# Antibody substitutions against a DUF4258 domain-containing protein

The target, a DUF4258 domain-containing protein or one domain of it: MDIKKIQTKIKSGEYEISYHAEKERYAEDIDIHDLETAILNGEILEEYVHDPRGPSCLILGYSKGRPIHIVCGYTKTGWIRIITVYIPKAPKWIDEKTRAKGEKNGS

The starting antibody Fv, numbered sequentially along each chain: VH: QVQLVQSGAEVKKPGASVKVSCKASGYTFTNYDIEWVRQAPRQGLEWMGEINPFRGNARLNQKFKDRVTMTRDTSTSTVYMELSSLRSEDTAVYYCARWAGKSYLAYWGQGTLVTVSS VL: DIVMTQTPLSLSVTPGQPASISCRSSQSVVYKDGYTSLYWYLHKPGQPPQLLIYEASKRFSGVPDRFSGSGSGTDFTLKISRVEAEDVGVYYCMQARHDPTTFGGGTKVEIK

Modelled complex:
Amino acid sequence: MDIKKIQTKIKSGEYEISYHAEKERYAEDIDIHDLETAILNGEILEEYVHDPRGPSCLILGYSKGRPIHIVCGYTKTGWIRIITVYIPKAPKWIDEKTRAKGEKNGS
Amino acid sequence: QVQLVQSGAEVKKPGASVKVSCKASGYTFTNYDIEWVRQAPRQGLEWMGEINPFRGNARLNQKFKDRVTMTRDTSTSTVYMELSSLRSEDTAVYYCARWAGKSYLAYWGQGTLVTVSS
Amino acid sequence: DIVMTQTPLSLSVTPGQPASISCRSSQSVVYKDGYTSLYWYLHKPGQPPQLLIYEASKRFSGVPDRFSGSGSGTDFTLKISRVEAEDVGVYYCMQARHDPTTFGGGTKVEIK
Repeated sequence: MDIKKIQTKIKSGEYEISYHAEKERYAEDIDIHDLETAILNGEILEEYVHDPRGPSCLILGYSKGRPIHIVCGYTKTGWIRIITVYIPKAPKWIDEKTRAKGEKNGS
Repeated sequence: QVQLVQSGAEVKKPGASVKVSCKASGYTFTNYDIEWVRQAPRQGLEWMGEINPFRGNARLNQKFKDRVTMTRDTSTSTVYMELSSLRSEDTAVYYCARWAGKSYLAYWGQGTLVTVSS
Repeated sequence: DIVMTQTPLSLSVTPGQPASISCRSSQSVVYKDGYTSLYWYLHKPGQPPQLLIYEASKRFSGVPDRFSGSGSGTDFTLKISRVEAEDVGVYYCMQARHDPTTFGGGTKVEIK
């Protein structure tokens, strides 16, 4: 997946947010502006080529200094689908870029 | 290299308006919000608001909401902050700033002195 | 608005001696996930503010290790283990957890 293409789709409003991602972002006080901002400054940390829902990636971005993880893929019509949104934290993540030892990686 | 270059110093009378520009370079202008912060001699640092350059909307400190307008021009990679109905307490150095990942407000313009005097 | 209260308002420090600055917020500046939205800046006349510490305790790139930050919740401290002439200026804490972003009133550090 290409971060520049993803960012273009976000800017044009060609994205949708899953029900799970909506619940997660509300729980973490992540508004729509935070989500968009994080993607627009984001970088791809991991790619999940064998996701049962199709290829997806993990993006790390920031809003107001707070690191945000976004998992996204493409819809059938070429829109971005926001699959999950969460704050990287212990015990799964030792910092915003590094999974804890023994945590499952995509590949 | 990220750079924020601001317009020059201004002297204004009470009741006038001032429009400060901030030209961005070294990055994709529409991907990052620009923050406005002022430093007044007696009040220190104050956050005034931010502008989203791709959508053009602003999030303003309620203190300034009725007197501040923030705009941008994507063709010149420039944001503007306009403060109206100036008062003597608006005398300050006005900064634009951008964050860098976890480093909130890490990149700063050189500052623009606005003096409001009768 | 979240009030950030700094103490002391000024410090006069003998070169090479330690300095300590306190910042108290009127509400917690910590998100539910544990992220601490607390920053320290140094503002020298004629220059923009410089970021020293982010996330309460992490030094920004290029900041000397004589600067350290600590604290949690509402109570935070910036320490300078050995004050040098270049450390003179006004120090501000800042929070961005709650709208609007607010700064402390500042602490002026001087060499005596």

All structures and binding effects described here are computed, not measured.

## Variant 1

Problem: What does glycine in place of light Arg97, in CDR-L3, do?

Solution: It is predicted to impair binding, so the starting design remains the parent, the best so far. Glycine cannot keep arginine's salt bridge to target Asp29. Light Tyr39 also loses its hydrogen bond to the backbone of target Lys64.

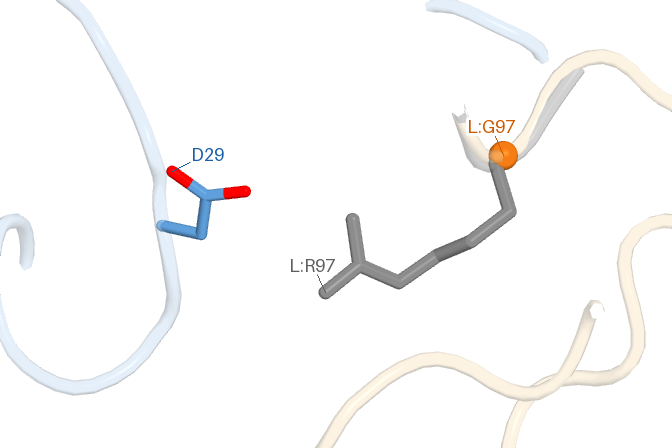
Glycine (orange) in place of light Arg97 (gray), with target Asp29 (blue). These views use one predicted model apiece and draw its polar contacts as dashes; some don't hold up in repeat predictions, and the text doesn't count them.

## Variant 2

Problem: How does aspartate in place of heavy Gly101, in CDR-H3, fare?

Solution: It is far inferior by the score and is dropped. Glycine only grazes target Tyr62 and Gly65, and the variant has no reliable modelled pose. There may be too little room here for a charged side chain.

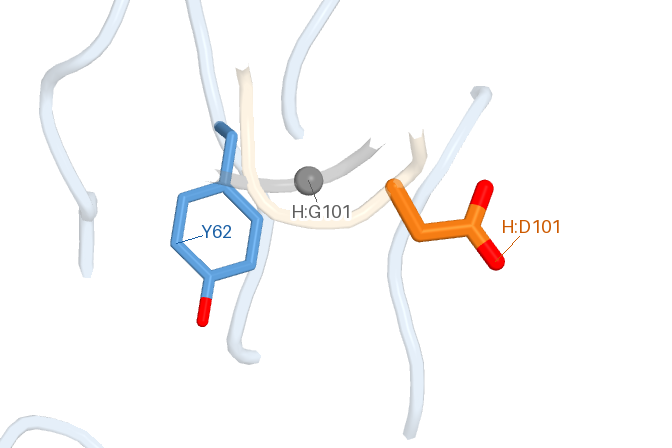
Aspartate in place of heavy Gly101, with target Tyr62.

## Variant 3

Problem: What follows from tyrosine in place of heavy Arg55, in CDR-H2?

Solution: A much weaker binder is expected, so arginine stays. It forms a salt bridge with target Glu36, which neutral tyrosine cannot reproduce. That loss is a plausible cause, although the variant's placement is uncertain.

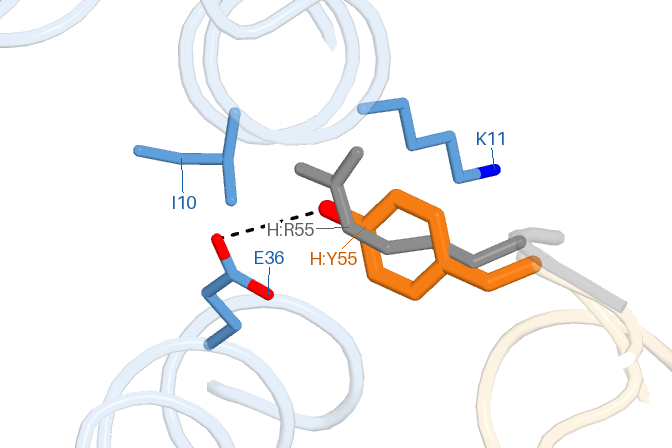
Tyrosine in place of heavy Arg55, with target Ile10, Lys11 and Glu36.

## Variant 4

Problem: What is the effect of methionine in place of heavy Asn31, in CDR-H1?

Solution: It is predicted to be very harmful and is discarded. Asparagine hydrogen-bonds to target Lys11 and to the backbone of target Leu40, while resting against that leucine. Methionine lacks the amide behind those bonds, which may explain why no dependable pose emerges.

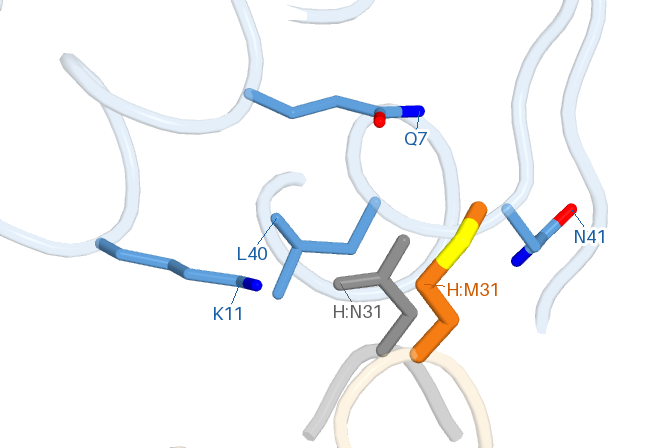
Methionine in place of heavy Asn31, overlaid on the parent's pose, with target Gln7, Lys11, Leu40 and Asn41.

## Variant 5

Problem: How does aspartate in place of heavy Thr30, in CDR-H1, compare with the parent?

Solution: It is predicted to be harmless but no real gain, so the parent stands. Threonine hydrogen-bonds to target Lys11, whereas aspartate only brushes it. That bond appears dispensable, or perhaps attraction between opposite charges offsets its loss.

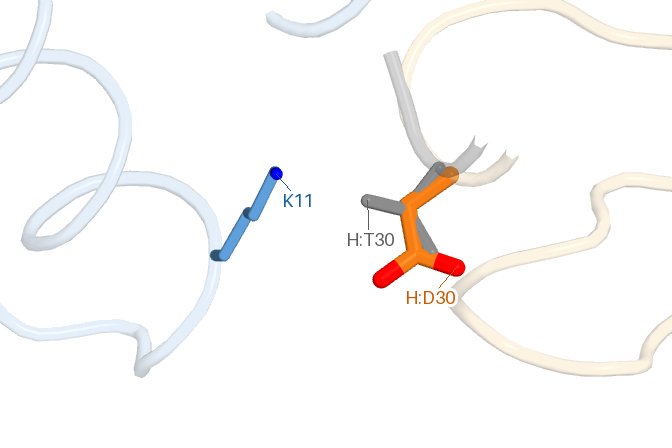
Aspartate in place of heavy Thr30, with target Lys11.

## Variant 6

Problem: What happens with glutamate in place of light Tyr31, in CDR-L1?

Solution: The substitution is predicted to impair binding severely and is not kept. Tyrosine lies against target Arg66. Glutamate could in principle pair with that arginine, yet the variant cannot be placed reliably, suggesting that the ring's broad surface matters more than an opposite charge.

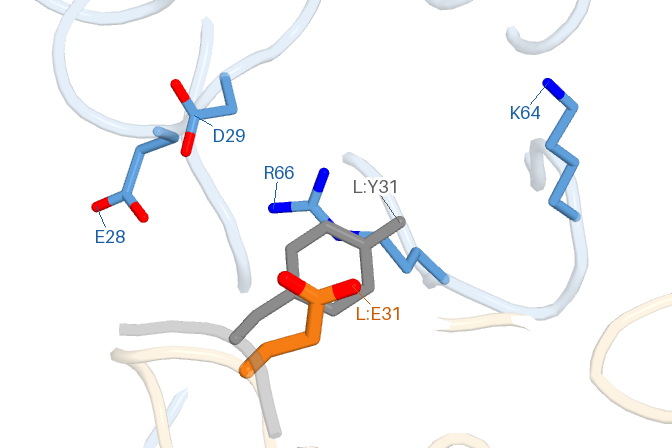
Glutamate in place of light Tyr31, with target Glu28, Asp29, Lys64 and Arg66.

## Variant 7

Problem: What does glutamine in place of heavy Trp99, in CDR-H3, do?

Solution: It is predicted to improve binding, and this variant becomes the parent. Tryptophan presses against target Thr37, Asn41 and Tyr62. Glutamine trades that packing for a hydrogen bond to the backbone of target Lys64. A smaller, polar side chain seems to suit these fairly polar surroundings better.

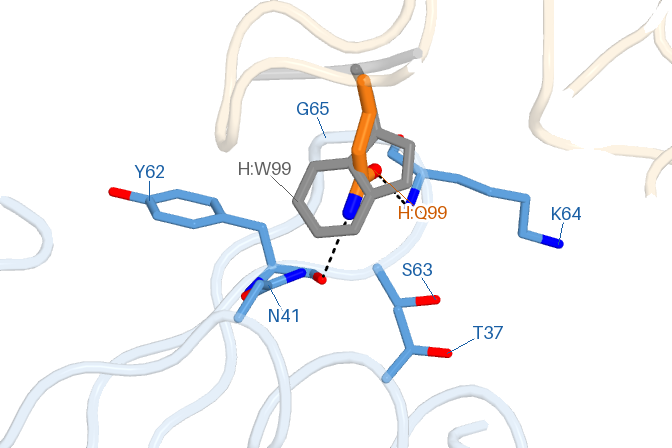
Glutamine in place of heavy Trp99, with target Thr37, Asn41, Tyr62 and Lys64.

## Variant 8

Problem: How does glutamine in place of heavy Tyr104, in CDR-H3, fare?

Solution: The variant is inferior by the score and is set aside. Both side chains pack against target Lys64, but heavy Gln99 and light Tyr39 now lose their hydrogen bonds to its backbone. The ring may help hold these partners in position.

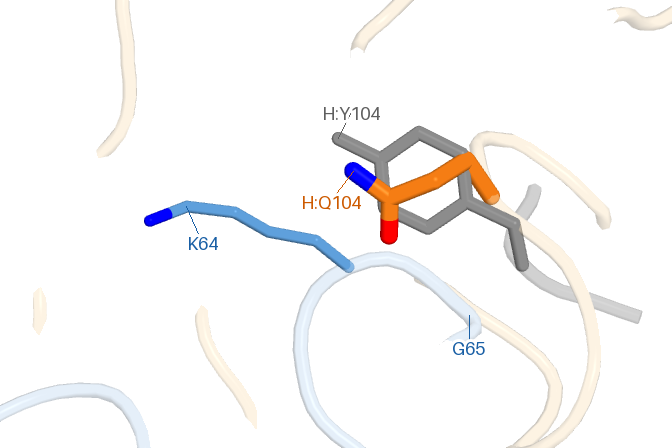
Glutamine in place of heavy Tyr104, with target Lys64 and Gly65.

## Variant 9

Problem: What follows from asparagine in place of light Arg97?

Solution: This is expected to be a weaker binder, so the parent is unchanged. The salt bridge to target Asp29 disappears, and asparagine finds no lasting contact. Together with the glycine result, this suggests that the site needs arginine's reach, its charge or both.

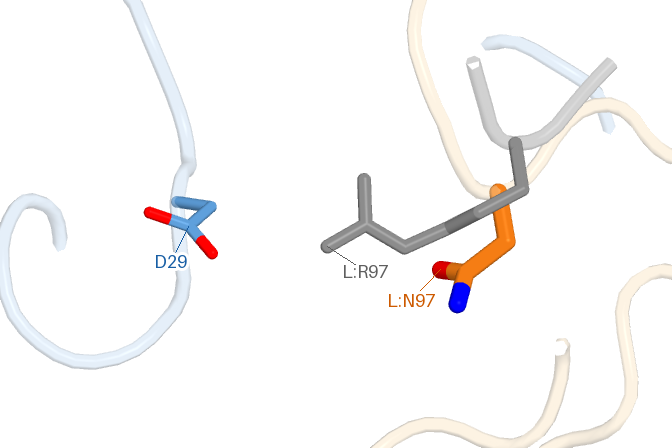
Asparagine in place of light Arg97, with target Asp29.

## Variant 10

Problem: What is the effect of lysine in place of heavy Asp33, in CDR-H1?

Solution: Lysine is predicted to be highly harmful and is rejected. Aspartate hydrogen-bonds to target His33, while the variant yields no trustworthy pose. A longer, positive side chain that cannot accept a hydrogen bond is probably a poor partner for this histidine.

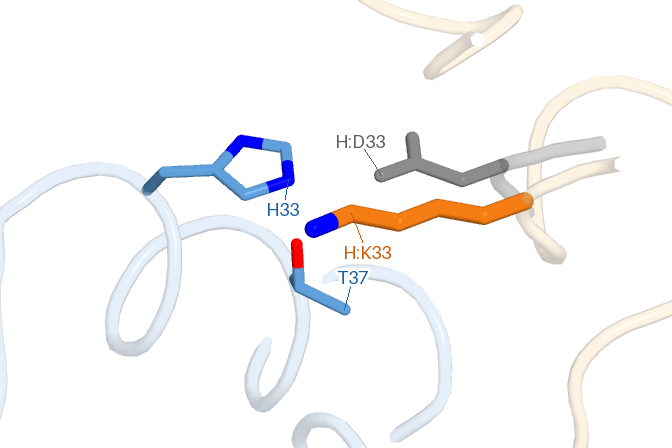
Lysine in place of heavy Asp33, overlaid on the parent's pose, with target His33 and Thr37.

## Variant 11

Problem: What happens with isoleucine in place of heavy Asn31?

Solution: By the score it is far inferior, and asparagine stays. The variant's binding geometry is unresolved, but isoleucine's side chain cannot make asparagine's hydrogen bonds to target Lys11 and Leu40. As with methionine, hydrophobic bulk seems no substitute.

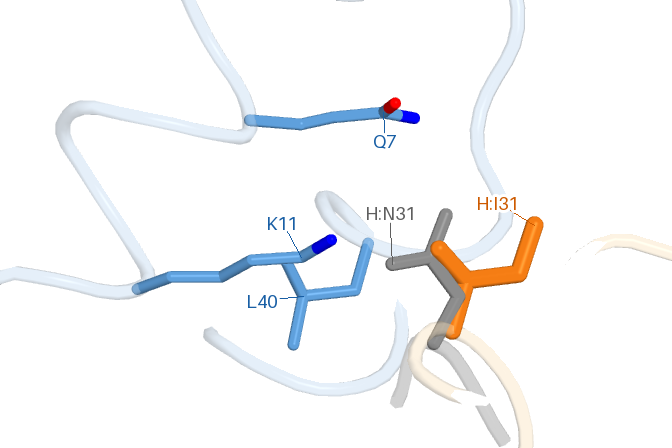
Isoleucine in place of heavy Asn31, with target Gln7, Lys11 and Leu40.

## Variant 12

Problem: How does serine in place of heavy Asn31 compare with the parent?

Solution: It is predicted to impair binding greatly and is dropped. Serine keeps the hydrogen bond to the backbone of target Leu40, but loses the packing there and the bond to target Lys11. All three replacements point to a need for both asparagine's size and its amide.

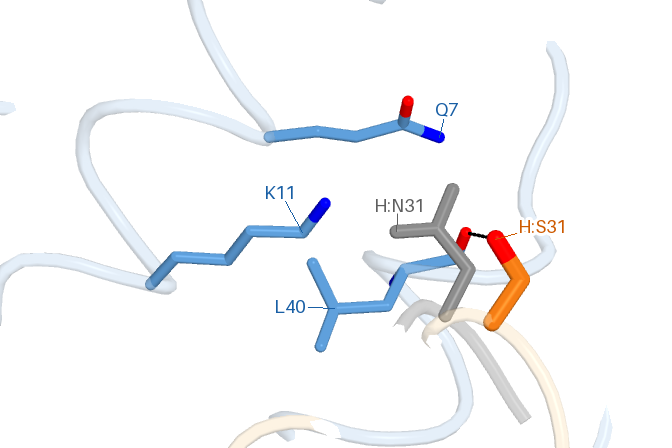
Serine in place of heavy Asn31, with target Gln7, Lys11 and Leu40.

## Variant 13

Problem: What does leucine in place of heavy Lys102, in CDR-H3, do?

Solution: The variant is about level by the score, so lysine is retained. Both residues lean on target Tyr62. Leucine gives up the salt bridge to target Glu96 but packs against it and target Pro67. Elsewhere, light Ala96 gains contact with target Lys64, while heavy Asn52 loses its packing against target His33. These gains and losses may cancel.

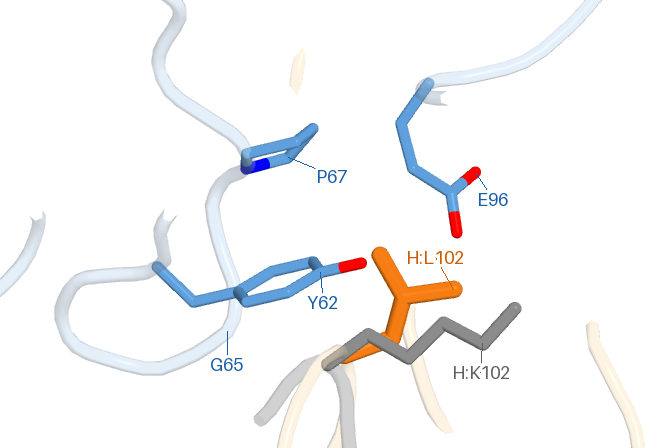
Leucine in place of heavy Lys102, with target Tyr62, Gly65, Pro67 and Glu96.

## Variant 14

Problem: What follows from phenylalanine in place of light Tyr35, in CDR-L1?

Solution: The substitution is predicted to be helpful and joins heavy Gln99 in the parent. The ring still covers target Gly65, Arg66 and Pro67, though the hydrogen bond to the Gly65 backbone is gone. The contacts alone do not explain the gain; perhaps that bond does not repay the cost of stripping water from the hydroxyl.

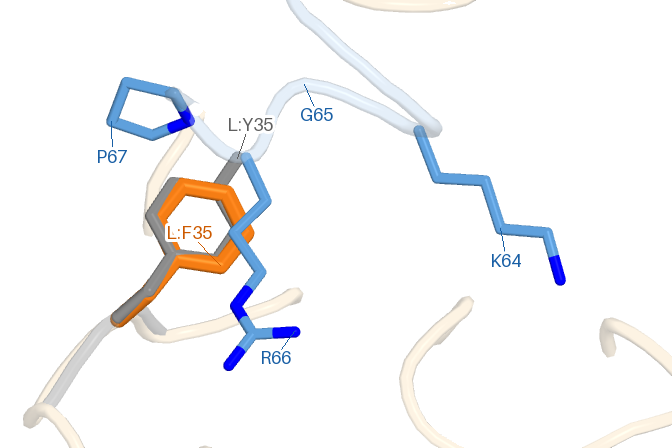
Phenylalanine in place of light Tyr35, with target Lys64, Gly65, Arg66 and Pro67.

## Variant 15

Problem: How does tyrosine in place of heavy Arg55 fare in the current parent?

Solution: It is predicted to be harmful and is not adopted. Here arginine forms a salt bridge with target Glu36 and hydrogen-bonds to the backbone of target Ile10. Tyrosine instead bonds to the backbone of target Lys11. The setback is smaller than in variant 3, but both suggest that the charge pair matters.

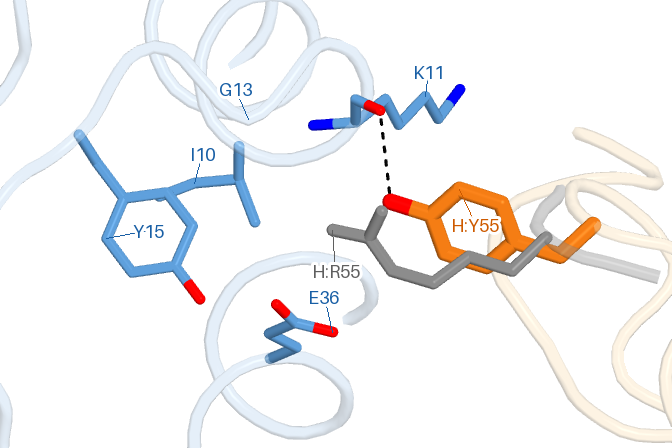
Tyrosine in place of heavy Arg55, with target Ile10, Lys11, Gly13, Tyr15 and Glu36.

## Variant 16

Problem: What is the effect of isoleucine in place of heavy Asn52, in CDR-H2?

Solution: A stronger binder is expected, and the substitution is kept. In this parent, asparagine hardly reaches target His33. Isoleucine packs against it, and heavy Arg59 gains a hydrogen bond to the same histidine. The branched, nonpolar side chain plausibly gives the ring a snugger seat.

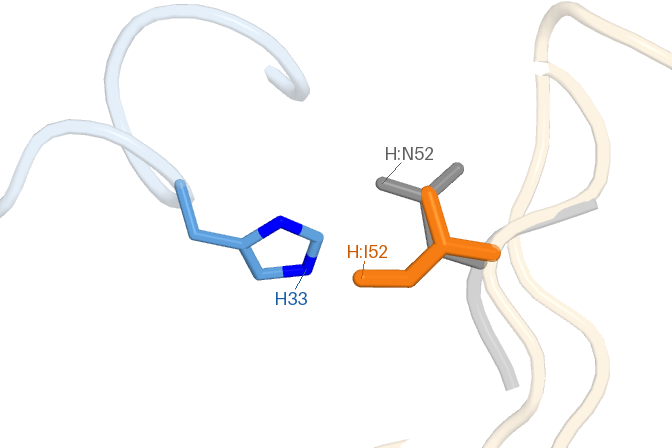
Isoleucine in place of heavy Asn52, with target His33.

## What this target wants from a binder

The best design overall carries heavy Ile52, heavy Gln99 and light Phe35, and is far superior to the start by the score.

Its sequence: VH: QVQLVQSGAEVKKPGASVKVSCKASGYTFTNYDIEWVRQAPRQGLEWMGEIIPFRGNARLNQKFKDRVTMTRDTSTSTVYMELSSLRSEDTAVYYCARQAGKSYLAYWGQGTLVTVSS VL: DIVMTQTPLSLSVTPGQPASISCRSSQSVVYKDGFTSLYWYLHKPGQPPQLLIYEASKRFSGVPDRFSGSGSGTDFTLKISRVEAEDVGVYYCMQARHDPTTFGGGTKVEIK

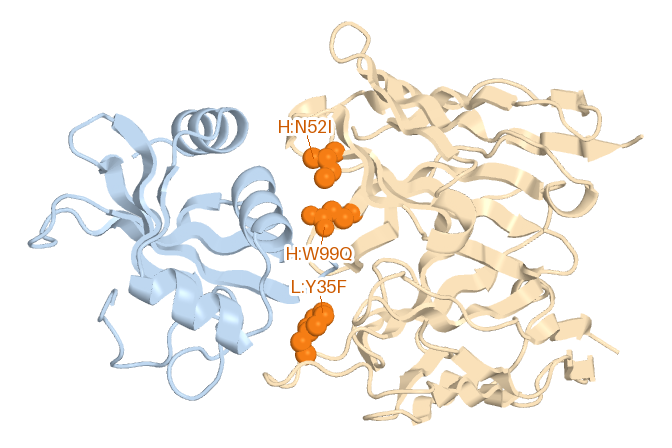
The final complex, with the target pale blue, the binder pale orange and the substituted side chains as orange spheres.

The predictions favor a binder that surrounds the target's stretch from Lys64 to Pro67. Heavy Gln99 and light Tyr39 supply backbone hydrogen bonds, while heavy Tyr104, light Tyr31 and light Phe35 supply aromatic packing. Target His33 is best served by nonpolar heavy Ile52 alongside hydrogen-bonding partners such as heavy Asp33 and Arg59. Near target Lys11 and Leu40, the amide of heavy Asn31 is preferred to every alternative tried. Long, positive side chains, heavy Arg55 and light Arg97, suit target Glu36 and Asp29 respectively.

Heavy positions 30 and 102 appear more forgiving, accepting aspartate and leucine respectively. The predictions argue against replacing heavy Asn31 or either salt-bridging arginine, reversing the charge of heavy Asp33, putting aspartate at heavy Gly101, or exchanging the rings of light Tyr31 and heavy Tyr104 for flexible polar side chains.